The target is a NUDIX hydrolase from Dickeya: MIRCACLVHYLNNQLLVVKPRNKNVWYLPGGKIDDGENIRSALIRELQEELNIQLREEDITYLRSVIGPSHDYFDDTLLHCFTTTAASLDIQPNNEIEQARYIAYGDVEVAPLVSTFIR

The starting antibody Fv, with heavy chain (HC) and light chain (LC) each numbered sequentially: VH: QVQLVQSGAEVKKPGASVKVSCKASGYTFTKDLIHWVRQAPGQGLEWVGWIYPGDDAKFYAQKFRGRVTMTRDTSISTAYMELSRLRSDDTAVYYCARNVRNRHSKNGAYWGRGTLVTVSS VL: QAVLTQPPSVSGAPGQRVTISCTGSSSNSFSSTAVHWYQQLPGTAPKLLIYGNNNRPSGVPDRFSGSKSGTSASLAITGLQAEDEADYYCQSDDGDGTDTVFGGGTQLTVL

All structures and binding effects described here were computed, not measured in a laboratory.

Carrying tyrosine in place of LC Gly95 and leucine in place of LC Gly97, the first mutant formed a complex predicted to be more stable than the starting one. Gly95 had made no steady contact, whereas tyrosine lay against target Gly68 and Pro69. Gly97 had grazed target Ile67, and leucine found no lasting partner. Elsewhere, HC Asp55 gained packing against target His80. This comparison could not separate the two mutations, and both were kept in the reference, the best design so far.

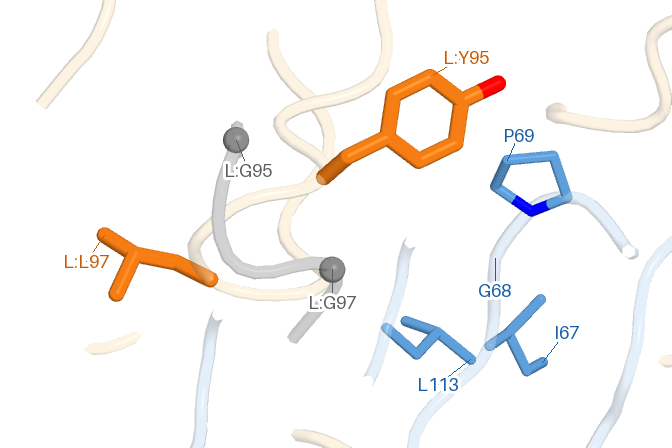
Tyrosine in place of LC Gly95 and leucine in place of LC Gly97, with old residues gray, new ones orange, and target Ile67, Gly68, Pro69 and Leu113 blue. Each close-up shows one of several predicted models, with close polar atoms joined by dashes; only those that persist from model to model count as bonds in the text.

With isoleucine in place of LC Asp99, the antibody was predicted to bind more readily. Neither residue made steady contact with the target, so the contacts did not explain the gain. This mutant became the reference.

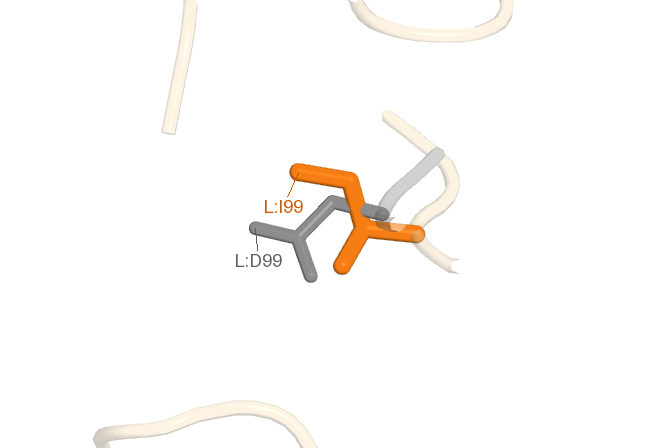
Isoleucine in place of LC Asp99, with no target residue near enough to draw.

Due to valine in place of HC Leu33, the modelled interaction was severely undermined. Leucine had rested against target Met1 and Ile67, but the shorter valine reached only Ile67. HC Asp55 also lost packing against target Arg3 and His80, as did LC Leu97 against target Gly68. Being hydrophobic was apparently not enough here, and leucine stayed.

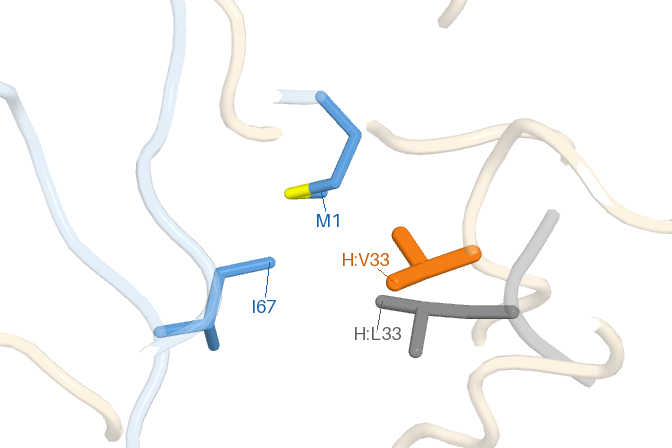
Valine in place of HC Leu33, beside target Met1 and Ile67.

Carrying serine in place of HC Arg103, the binder was impaired in predicted binding relative to the reference. Arginine had only brushed target Asp76, serine had no steady contact, and HC Asp55 lost packing against target Arg3 and His80. Opposite charges attract even without close packing, which may explain why so light a contact mattered. Arginine was retained.

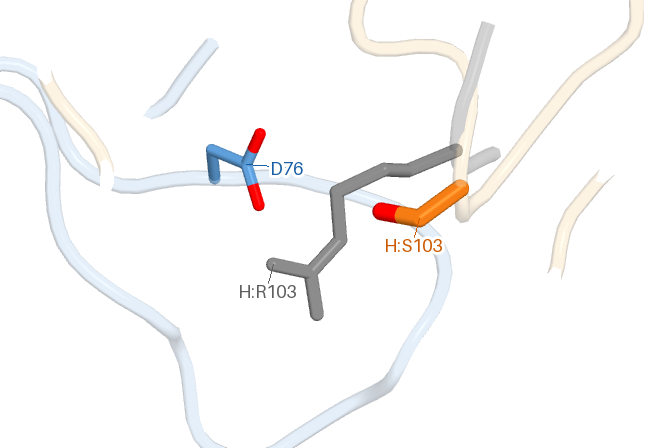
Serine in place of HC Arg103, shown with target Asp76.

Per the model, binding moved sharply downward with valine in place of HC Tyr52. Tyrosine had lain against target Met1, Arg3 and Leu78, whereas the mutant could not be placed reliably on the target. A small branched side chain probably could not cover the surface spanned by the aromatic ring. The reference stood.

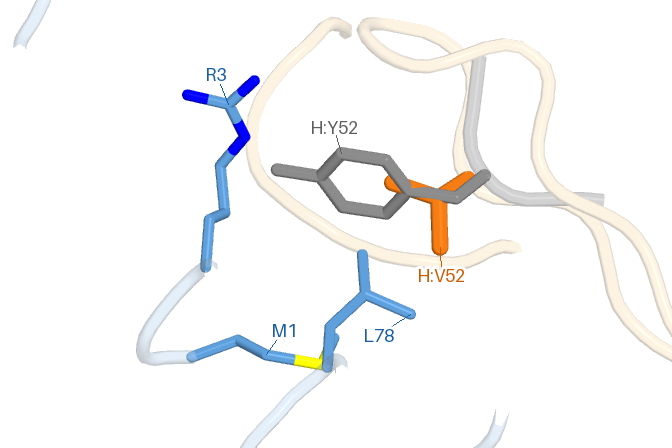
Valine in place of HC Tyr52, with target Met1, Arg3 and Leu78.

The model suggested that glycine in place of LC Asp96 left affinity higher than before. Aspartate had skimmed target Thr116, and glycine just reached target Ile67, so new packing hardly accounted for the gain. Removing a charge with no partner, or giving the loop more freedom to bend, may have helped. The mutation was carried forward.

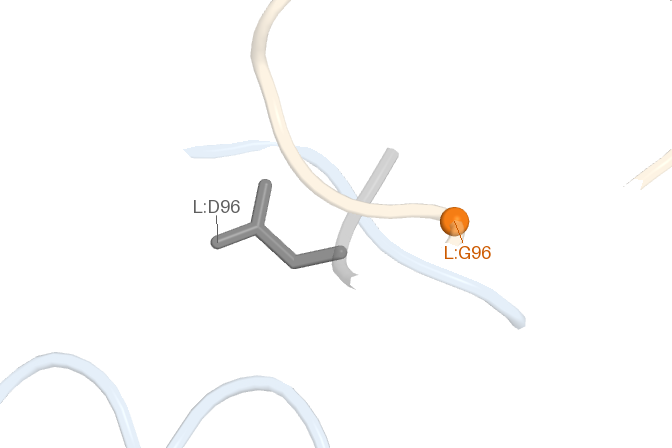
Glycine in place of LC Asp96, with the old binder laid onto the new pose and no target residue close enough to show.

With tryptophan in place of HC Arg101, the computed complex appeared far less stable than the reference. Arginine had done two jobs, packing against target Ile67 and forming a salt bridge with target Asp76. Tryptophan preserved only the packing, and HC Asp55 no longer packed against target His80. A bulky neutral ring seemed a poor substitute for a flexible charged chain, and the mutation was dropped.

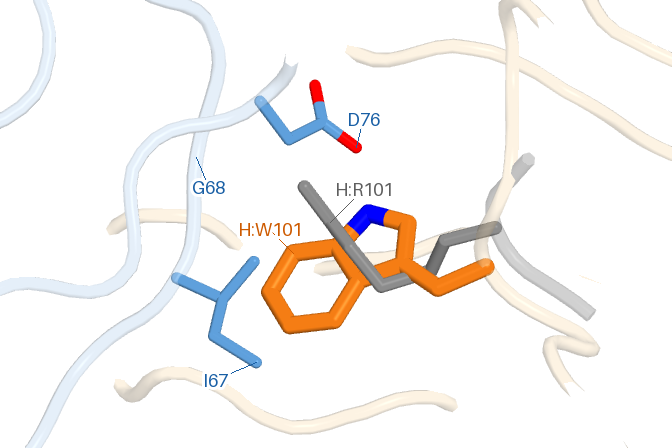
Tryptophan in place of HC Arg101, with target Ile67, Gly68 and Asp76.

Given phenylalanine in place of LC Gly96, the antibody was expected to bind less readily. Yet the ring settled against target Thr116, where glycine had merely grazed target Ile67, and LC Tyr95 picked up contact with target Pro69. The added contacts did not explain the decline. Since glycine outranked both aspartate and phenylalanine, small size or backbone freedom probably mattered here, and it stayed.

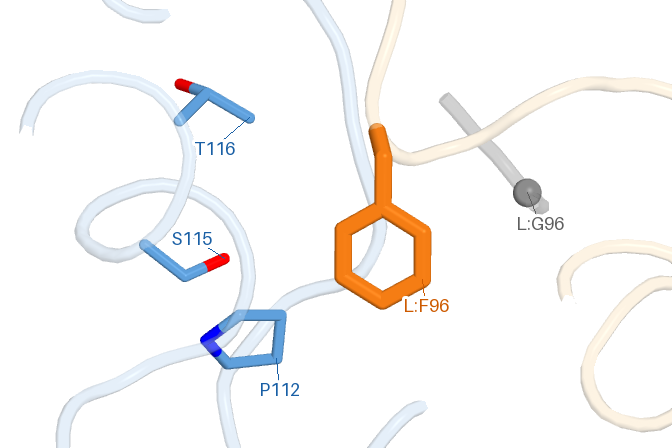
Phenylalanine in place of LC Gly96, with the old binder laid onto the new pose near target Pro112, Ser115 and Thr116.

With glycine back in place of LC Leu97, the predicted interaction was essentially undisturbed. In the reference, leucine had by now come to lie against target Pro112 and Leu113, while glycine only brushed target Ile67. That helix contact therefore seemed dispensable. This pointed to LC Tyr95 as the likelier source of the first mutant's gain, although the loop had changed in between. The reference kept leucine.

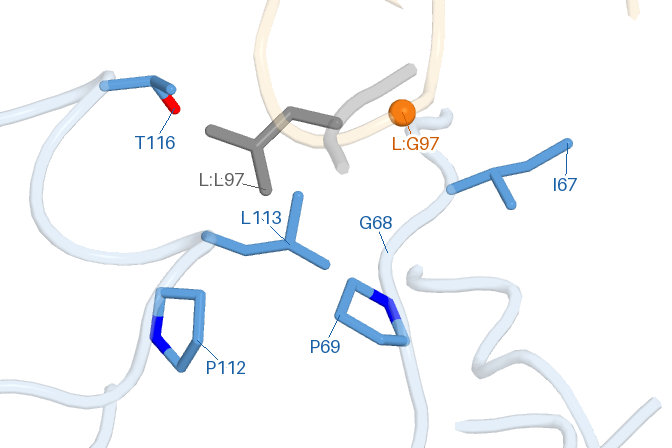
Glycine in place of LC Leu97, with target residues including Ile67, Pro112 and Leu113.

Carrying tyrosine in place of HC Leu33 and asparagine in place of HC Trp50, the binder was greatly impaired in modelled binding. Leucine had contacted target Met1 and Ile67, and tryptophan had covered target Ser65, Ile67 and Leu78. No trustworthy arrangement emerged for the mutant complex. Crowding at HC position 33, loss of a broad nonpolar face at HC position 50, or both could have been responsible. Neither mutation was kept.

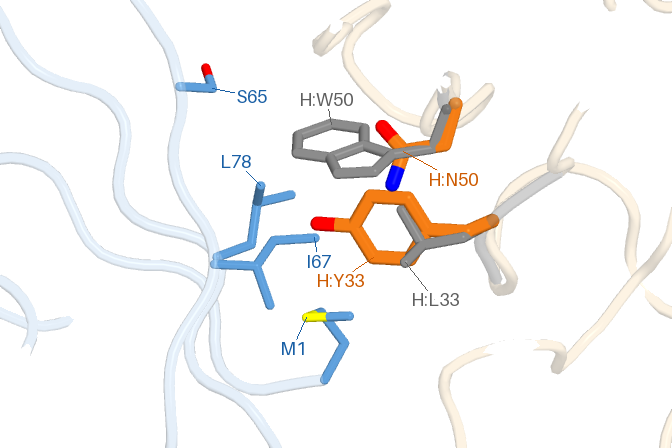
Tyrosine in place of HC Leu33 and asparagine in place of HC Trp50, laid onto the earlier pose with target Met1, Ser65, Ile67 and Leu78.

Per the model, isoleucine in place of HC Leu33 sent binding far below that of the reference. Like valine, it kept the contact with target Ile67 but lost target Met1, and HC Asp55 also lost its packing against target Ile39. Isoleucine matches leucine in size but, like valine, branches next to the backbone, so shape was the likely problem. Leucine remained.

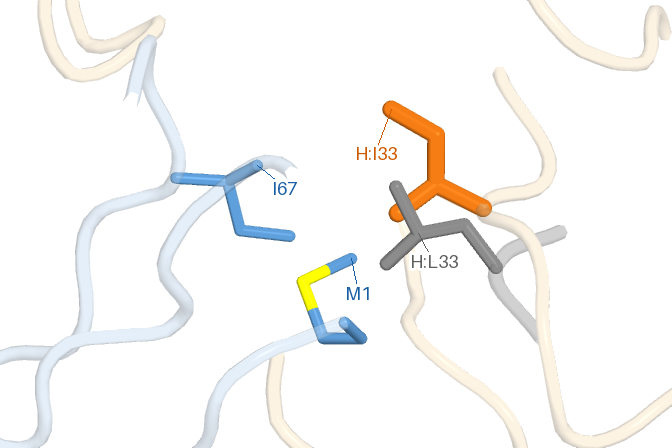
Isoleucine in place of HC Leu33, beside target Met1 and Ile67.

The model suggested that proline in place of LC Thr98 left affinity much lower than before. Threonine had packed against target Val66 and hydrogen-bonded to the backbone of target Ile67, partly through its own backbone. The mutant's position on the target was uncertain. Proline lacks an amide hydrogen and restricts the main chain, either of which could have broken this pairing. It was not adopted.

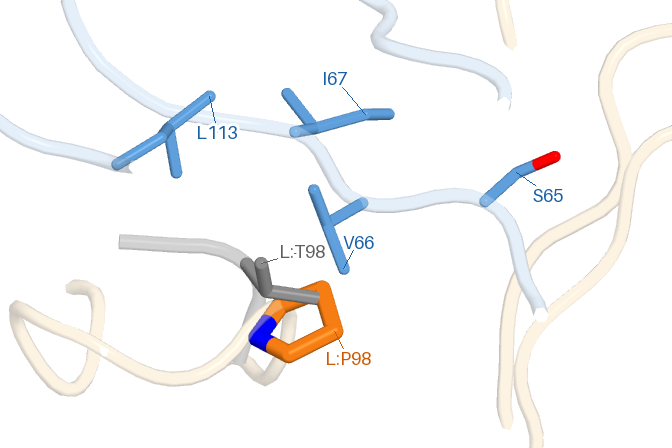
Proline in place of LC Thr98, with target Ser65, Val66, Ile67 and Leu113.

Carrying methionine in place of HC Arg101, the modelled complex appeared less stable than the reference. Methionine held neither the packing against target Ile67 nor the salt bridge to target Asp76, and HC His104 lost packing against target Phe74. Both neutral replacements, one bulky and one flexible, had now fallen short, which suggested that the charge mattered. Arginine stayed.

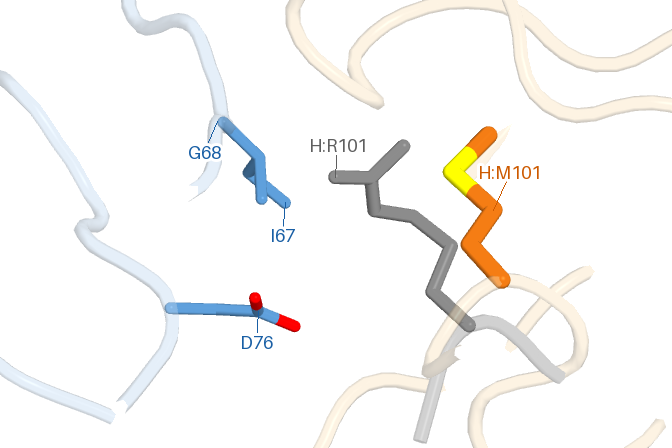
Methionine in place of HC Arg101, with target Ile67, Gly68 and Asp76.

With asparagine in place of LC Thr98, the antibody was predicted to bind about as before. Asparagine still packed against target Val66 and hydrogen-bonded to the backbone of target Ile67, adding a bond to that of Ser65, though the backbone-to-backbone bond was gone. LC Tyr95 gained contact with target Gly68 and Pro69, while HC Arg101 lost its salt bridge to target Asp76. Gains and losses may have cancelled, and the reference was unchanged.

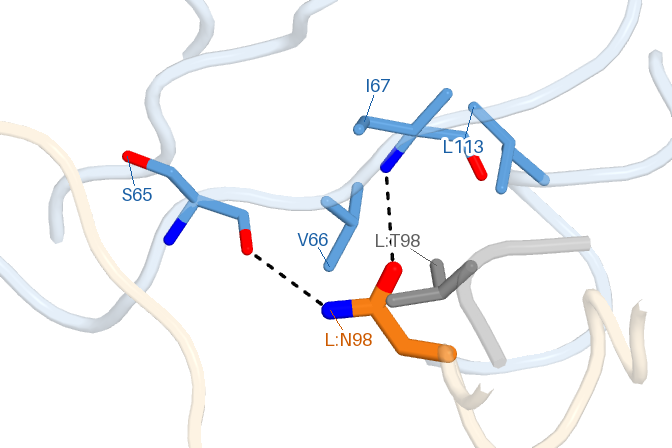
Asparagine in place of LC Thr98, with target Ser65, Val66, Ile67 and Leu113.

Due to arginine in place of HC Ala57, the predicted interaction was badly undermined. Alanine had sat just within reach of target Ser65 and His80, and the mutant had no dependable binding position. There was probably too little room for a long side chain, and nearby target Arg3 may have repelled its charge. Alanine was retained.

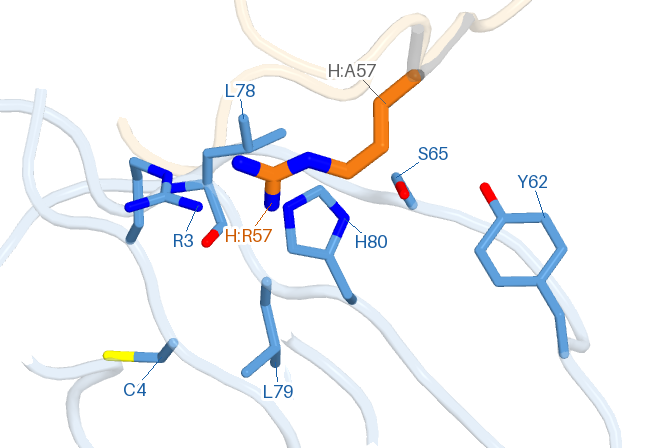
Arginine in place of HC Ala57, laid onto the earlier pose with target residues including Arg3, Ser65, Leu78 and His80.

The best design overall carried tyrosine in place of LC Gly95, glycine in place of LC Asp96, leucine in place of LC Gly97 and isoleucine in place of LC Asp99. Its interface was modelled with confidence, and its predicted binding was far better than that of the start.

Its sequence: VH: QVQLVQSGAEVKKPGASVKVSCKASGYTFTKDLIHWVRQAPGQGLEWVGWIYPGDDAKFYAQKFRGRVTMTRDTSISTAYMELSRLRSDDTAVYYCARNVRNRHSKNGAYWGRGTLVTVSS VL: QAVLTQPPSVSGAPGQRVTISCTGSSSNSFSSTAVHWYQQLPGTAPKLLIYGNNNRPSGVPDRFSGSKSGTSASLAITGLQAEDEADYYCQSDDYGLTITVFGGGTQLTVL

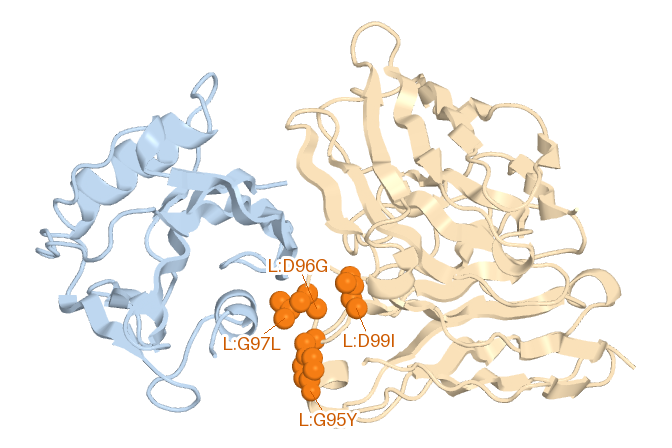
The whole final complex, with the target pale blue, the binder pale orange and the side chains that differ from the start as orange spheres.

For this target, the predictions favored closely fitted nonpolar cover over its Met1, Ile67 and Leu78, supplied by HC Leu33 and the aromatic rings of HC Tyr52 and Trp50, though the tryptophan was never changed alone. Around that patch they favored complementary charges, with HC Arg101 and Arg103 facing target Asp76. The best design also paired HC Asp55 with target Arg3 and His80, and HC His104 with target Tyr73 and Phe74, but neither binder position was varied.

On the LC, the predictions favored a small polar residue at 98, threonine or asparagine, able to hydrogen-bond to the target strand at Ile67. They preferred glycine at 96, isoleucine over aspartate at 99 and probably tyrosine at 95, while 97 accepted either leucine or glycine. They argued against branching next to the backbone at HC 33, losing the ring at HC 52, arginine at HC 57, removing the positive charge at HC 101 or 103, and proline at LC 98.